The starting design is a 90-residue minibinder that rests mainly its first and fourth helices against a MarR-family DNA-binding transcriptional regulator.

Target sequence: MTTEPGTTLDRLLCFALHSASRAFTNLYRPFLDEIGLTYPQYLVMLVLWERESLTVKELGALLRLDSGTLSPLLKRLEARGVLTRARSETDERSVRVAITDDGRALGRHASDIPQRMVAATGMELGDVEELRSTLENLTTTLNDAARRVTENQETPS

Starting binder: SEESEESEEESELRERLKRRIAALADAIKDKGISKASKELKEFVDALLEFVEGEEDKEEVRRLYEEFKSSPEERERTIDRLFSIFLFQLF

Modelled complex:
Amino acid sequence: MTTEPGTTLDRLLCFALHSASRAFTNLYRPFLDEIGLTYPQYLVMLVLWERESLTVKELGALLRLDSGTLSPLLKRLEARGVLTRARSETDERSVRVAITDDGRALGRHASDIPQRMVAATGMELGDVEELRSTLENLTTTLNDAARRVTENQETPS
Amino acid sequence: SEESEESEEESELRERLKRRIAALADAIKDKGISKASKELKEFVDALLEFVEGEEDKEEVRRLYEEFKSSPEERERTIDRLFSIFLFQLF
């Protein structure tokens, strides 16, 4: 009786990626709890700490979230006082999100989270960068493959 | 695209959840978290249908009980419930 390679979830790449993603997000939780943010809220604030202000459309593109999903998230953060939303003076159809003084202050409290995350993993910075690069290359490869599969389905003959 | 690989039933659940999360956020803003219990229940029920893992279902149920039993934690509890749905979209 030979072994049956690749028959368990633990051997599948897709399951490894899924498991790592969930584990990474779970590691963020105790650090984010200290500043009162959930992970999706943190991602919004990361963009605002860098850019101070942008449209909801631009924010959605960066986060890969549509407006229906993003709007409730922004309402919660606005209610907390860390950002505001207002119609743009230069384009009345667009809504602009802007960080507040309280939002900037939160960023100063959050500034060490990336370093603390890496430290908590026990990984060396070089290893972290190598992993990030590998995952970025994988993402590109998978996107290209998906495009080719879709194109083959559209040109049967 | 990835939407074309999703079942029609799963897509309907996702859209329902988007409506429920929006309604809950609006209710909290308009009348306060203590008066939004109906919208919360509707969101929680839809979320339990949507999430597939028993661990996620148990966390949703735990958070809902926390909401009922710990008034001082309600804002955090709501945000964590939103996070469970939103995480599926990242």

The binder's L86 and F90 settle onto a nonpolar patch around the target's P40, while its K18, D26, D56, E75 and D79 are among the residues forming salt bridges. Every structure and outcome here is a computed prediction, untested by experiment. Each trial makes replacements in the parent, the best design so far.

What does K18R do to the strength of the complex? It is predicted to weaken it. The binder's K18, in helix 1, pairs with the target's D66. Arginine keeps the charge, but the variant cannot be placed reliably, so side-chain shape may matter too.

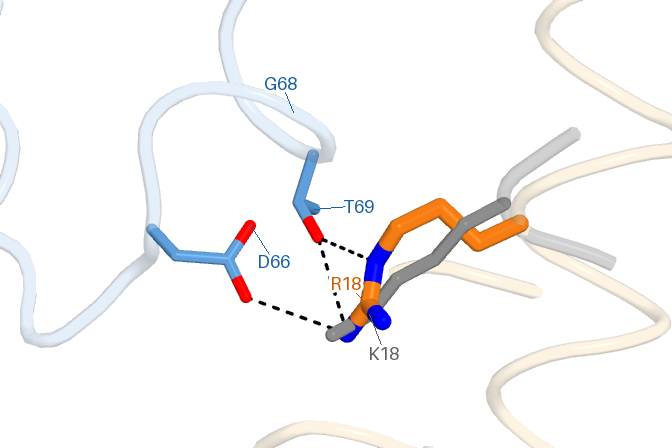
K18R beside target D66, G68 and T69, with the old side chain gray, the new one orange and target residues blue. In every panel, a dashed line is a polar contact in that particular model; the discussion ignores those that don't recur across predictions.

True or false: E75K/F90L makes this a weaker binder. True, as modelled. In helix 4, lysine reverses a charge that pairs with the target's R76, while at the binder's tip leucine offers less surface to target P40, L43 and L65. No dependable arrangement emerges, and either replacement could be responsible.

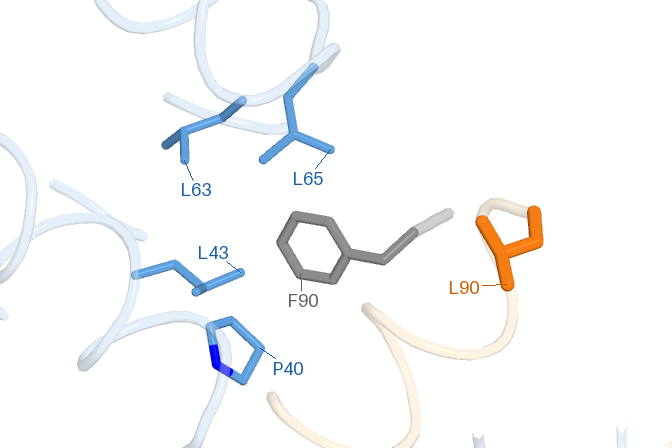
F90L, overlaid on the parent's pose, among target P40, L43, L63 and L65.

Would you expect K18S to destabilise the complex? Yes, that is the prediction. Serine is short and neutral, unable to form a salt bridge with the target's D66, and the binder's placement becomes uncertain. Lysine may supply a combination of charge and shape that neither alternative matches.

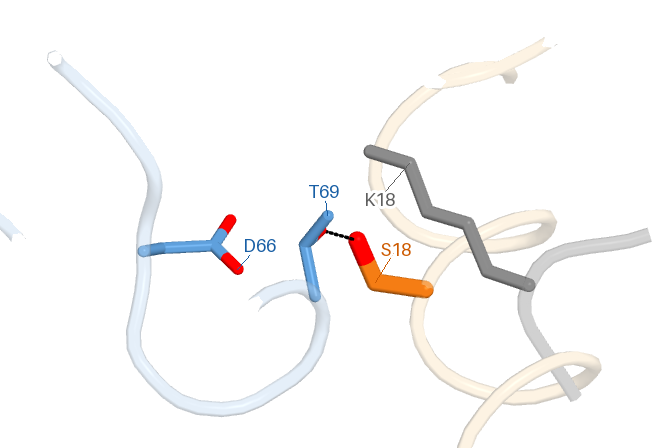
K18S near target D66 and T69.

Verdict on S11R? Neutral for predicted binding, so the parent stays. Neither side chain at this helix 1 position keeps hold of the target, leaving the added charge without a steady partner.

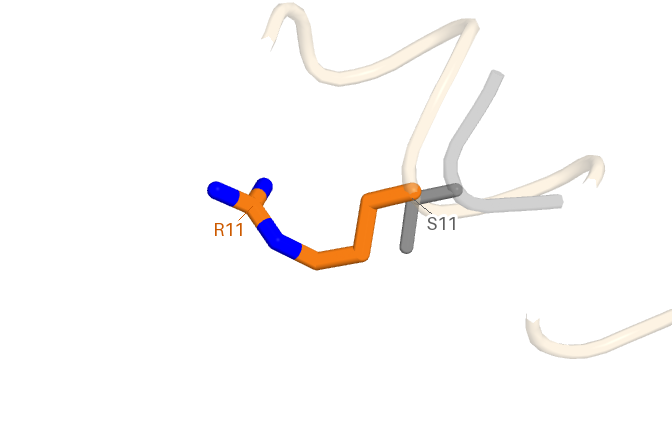
S11R, with no target residue close enough to draw.

How does D26E/F82Y look for binding? Poor; computed binding deteriorates. Glutamate lengthens the helix 1 acid that pairs with the target's K75, and tyrosine adds a hydroxyl to the helix 4 ring lying against the target's R76. The resulting structure is uncertain, and the two effects cannot be separated.

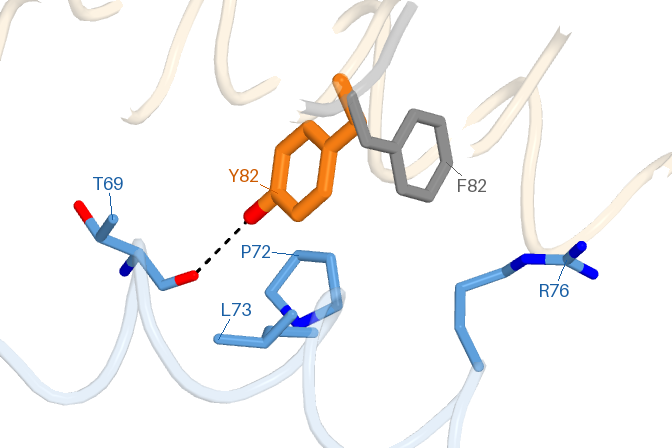
F82Y beside target T69, P72, L73 and R76.

What does D79E do to the complex? It weakens it in the model. The binder's D79, in helix 4, both hydrogen-bonds to the target's Q41 and pairs with the target's R76. The variant finds no convincing fit, perhaps because an extra methylene puts the carboxylate out of register.

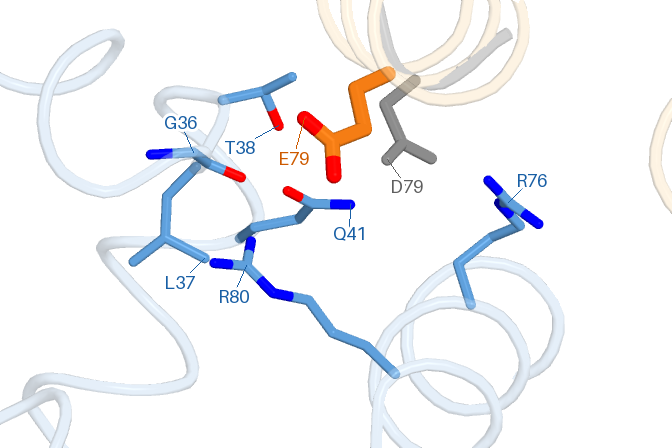
D79E, overlaid on the parent's pose, near target T38, Q41, R76 and R80.

True or false: G53D/F82Y weakens binding. False; predicted binding barely shifts, and neither replacement is kept. The binder's D53, in a loop, gains a salt bridge to target R22, while the ring at position 82 trades target R76 for P72. Elsewhere, the binder's R76 loses its bridge to target D33, so gains and losses may cancel.

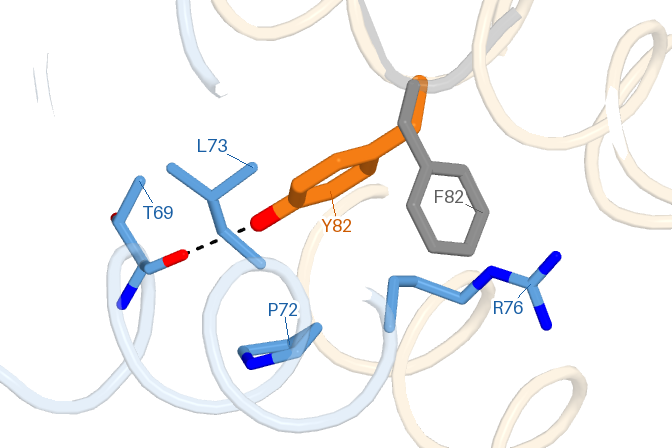
F82Y with target T69, P72, L73 and R76.

Would you expect D26A to destabilise the complex? Yes, the modelled complex is less stable. Alanine removes the carboxylate facing the target's K75, and the binder no longer has a well-defined position. That salt bridge probably helps to anchor helix 1.

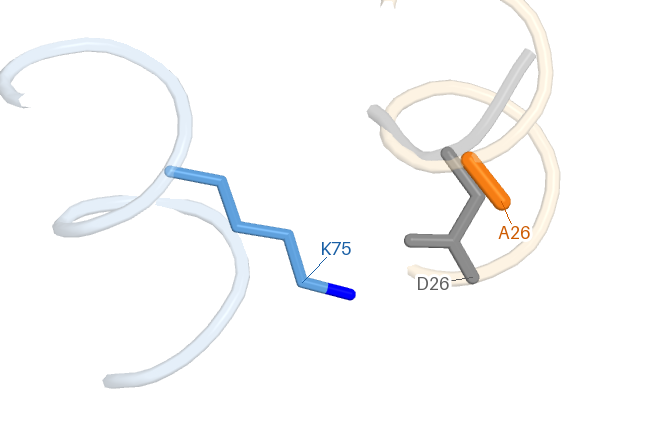
D26A, overlaid on the parent's pose, opposite target K75.

Verdict on A25G/F82Y? Detrimental to predicted binding. Glycine removes the methyl group resting on the target's P72 and may loosen helix 1. With tyrosine arriving alongside it and no trustworthy structure, however, the cause remains open.

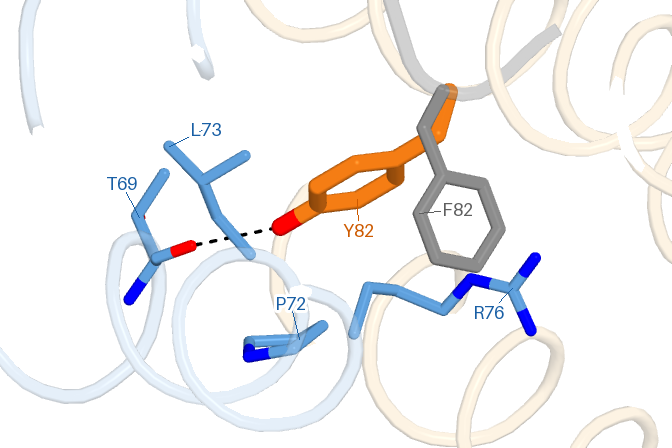
F82Y near target T69, P72, L73 and R76.

How does F82Y/F87M look for binding? Very promising: predicted binding improves greatly, and this becomes the parent. The binder's Y82 again lies against target P72. Further along helix 4, F87 touches target R22 and T25, whereas M87 reaches T25, Y39 and P40. Flexible methionine may follow this largely nonpolar surface better than a rigid ring, though neither replacement is tried alone, so the gain belongs to the pair.

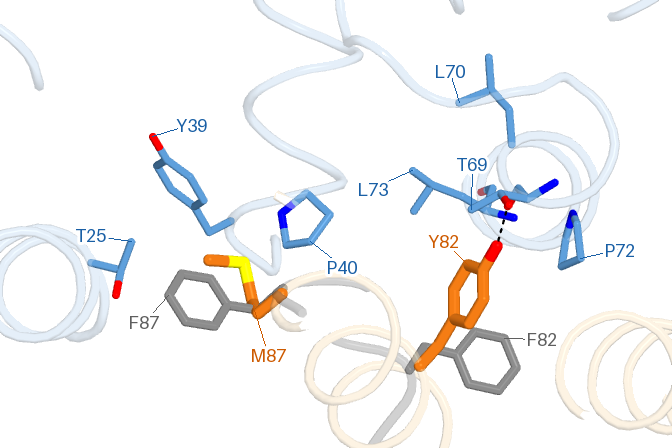
F82Y/F87M among target T25, Y39, P40, T69, P72 and L73.

What does D26E do to the strength of this complex? It is expected to weaken it. Aspartate pairs with the target's K75, but glutamate holds no lasting contact despite having the same charge. Together with D26A, this suggests that both charge and length matter.

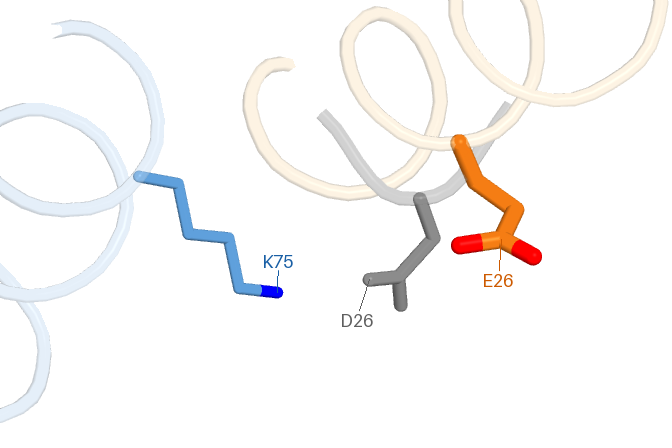
D26E opposite target K75.

True or false: K29I makes this a weaker binder. False; it is predicted to bind far more strongly, and the replacement is carried forward. The binder's K29, in helix 1, has no consistent partner, while isoleucine nestles against the target's K75. It plausibly covers that lysine's hydrocarbon stem while removing a nearby positive charge.

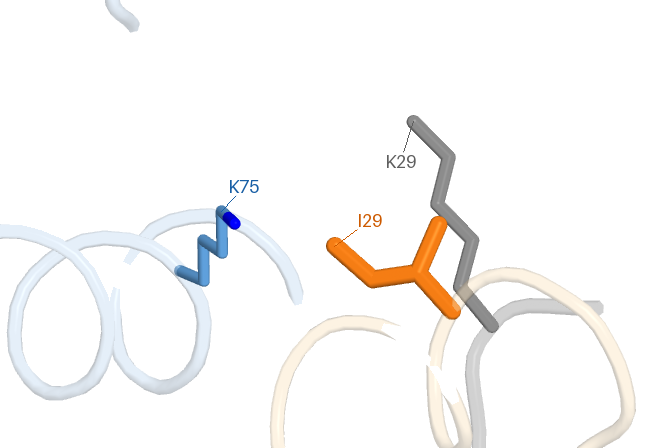
K29I beside target K75.

Would you expect E75F/D79L to destabilise the complex? Yes, severely, according to the prediction. Both binder acids form salt bridges with the target's R76, and with nonpolar groups in their place no credible binding arrangement appears. This arginine seems to need a negative partner.

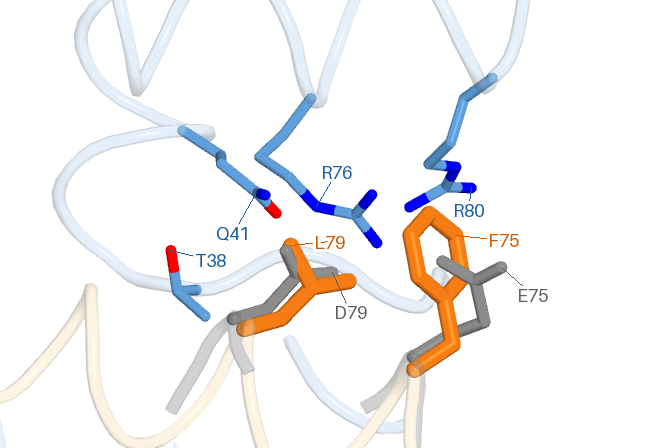
E75F/D79L, overlaid on the parent's pose, near target T38, Q41, R76 and R80.

Verdict on L13R? Beneficial to computed binding, giving a new parent. Neither side chain at this helix 1 site steadily touches the target, so direct contacts do not explain the gain. Elsewhere, the binder's D26 gains a hydrogen bond to target S71, and its D26 and I29 meet target P72 as its I21 lets go. Binder D79 also loses its hydrogen bond to target Q41. The effect may be an indirect change in seating.

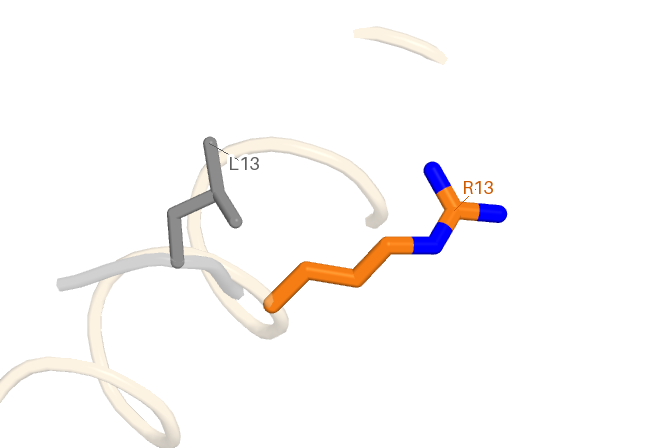
L13R, with the earlier binder overlaid on the variant's pose and no target residue close enough to draw.

How does L89M look for binding? Unremarkable, with predicted binding about the same, so leucine stays. Near the end of helix 4, methionine keeps the contact with target L65 and adds T69, but that extra touch apparently contributes little.

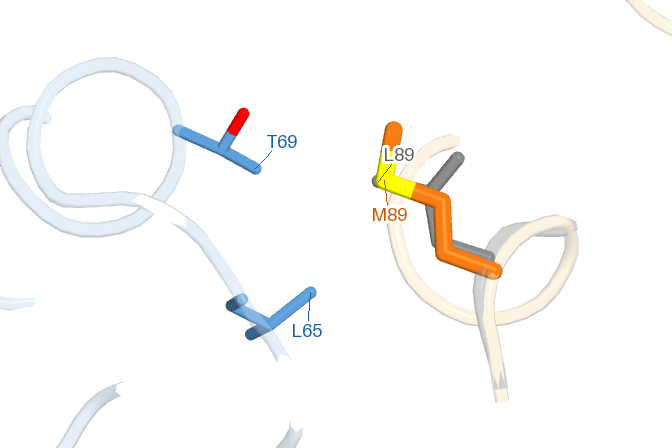
L89M beside target L65 and T69.

What does E75I do to the complex? It weakens it sharply in the model. Glutamate lies along the target's R76 and pairs with its charge, whereas isoleucine only grazes it. The binder's A25 and D26 also slip away from target P72, and contacts gained elsewhere appear not to compensate. Like both earlier trials at position 75, this points to a need for the acid.

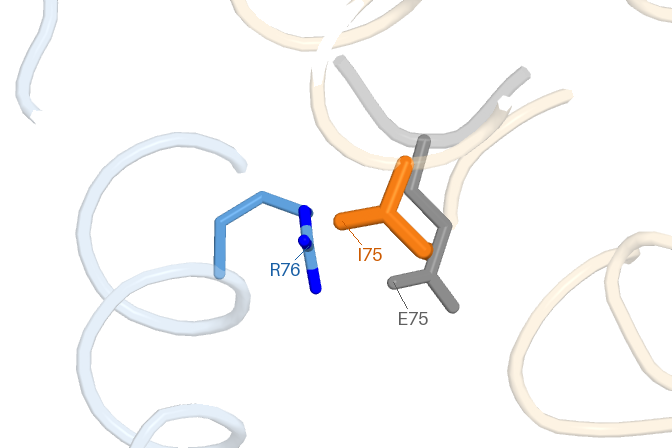
E75I opposite target R76.

True or false: D26K/D56W weakens binding. True, and the predicted loss is large. The binder's D26 engages target S71, P72 and K75, while lysine merely brushes P72 and may be repelled by K75. In helix 3, tryptophan rests against target R22 but gives up the salt bridge. Either loss, or both, could be responsible.

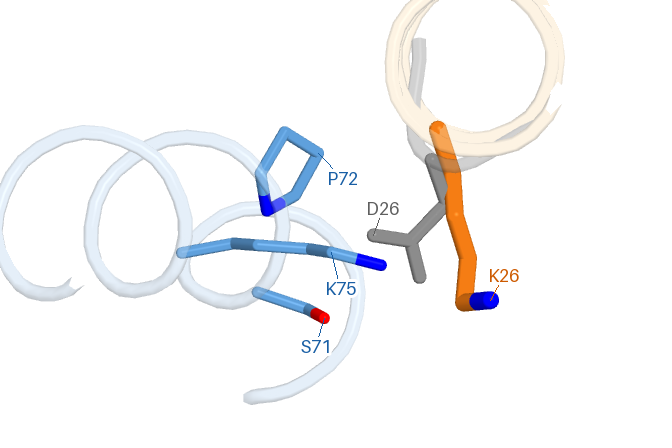
D26K near target S71, P72 and K75.

The best design overall carries L13R/K29I/F82Y/F87M and is predicted to bind far better than the start, with a confidently modelled interface.

Final binder: SEESEESEEESERRERLKRRIAALADAIIDKGISKASKELKEFVDALLEFVEGEEDKEEVRRLYEEFKSSPEERERTIDRLYSIFLMQLF

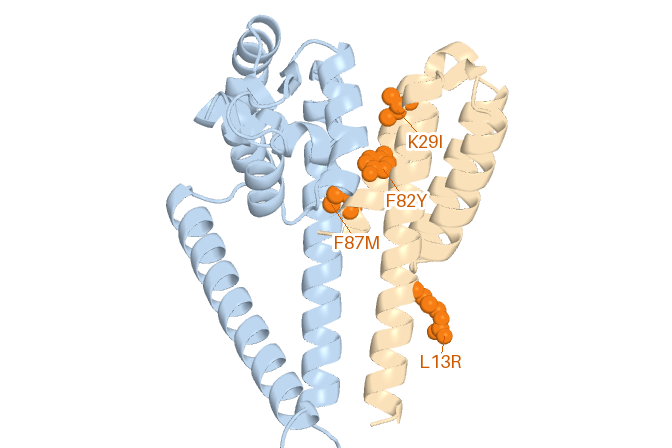
The whole final complex, with the target pale blue, the binder pale orange and the side chains of L13R/K29I/F82Y/F87M as orange spheres.

For this target, the predictions favor a nonpolar centre bordered by well-fitted charges. The binder's L86, M87, L89 and F90 cover the target's Y39, P40, L43, L65 and L73. Methionine at 87 is favored together with tyrosine at 82, which in the final model rests on target P72 and hydrogen-bonds to the backbone of target T69. On helix 1, they favor a branched nonpolar residue at 29 against target P72 and K75, and, for less clear reasons, arginine at 13.

Around that centre, the predictions favor lysine at 18 facing target D66, a short aspartate at 26 facing target K75, and glutamate at 75 with aspartate at 79 facing target R76. The binder's A25, D56 and F90 also look worth keeping, though the evidence comes only from paired replacements. Avoid removing or reversing the bordering charges, and be wary of seemingly mild swaps: K18R, D26E and D79E all preserve charge, yet all lower predicted binding.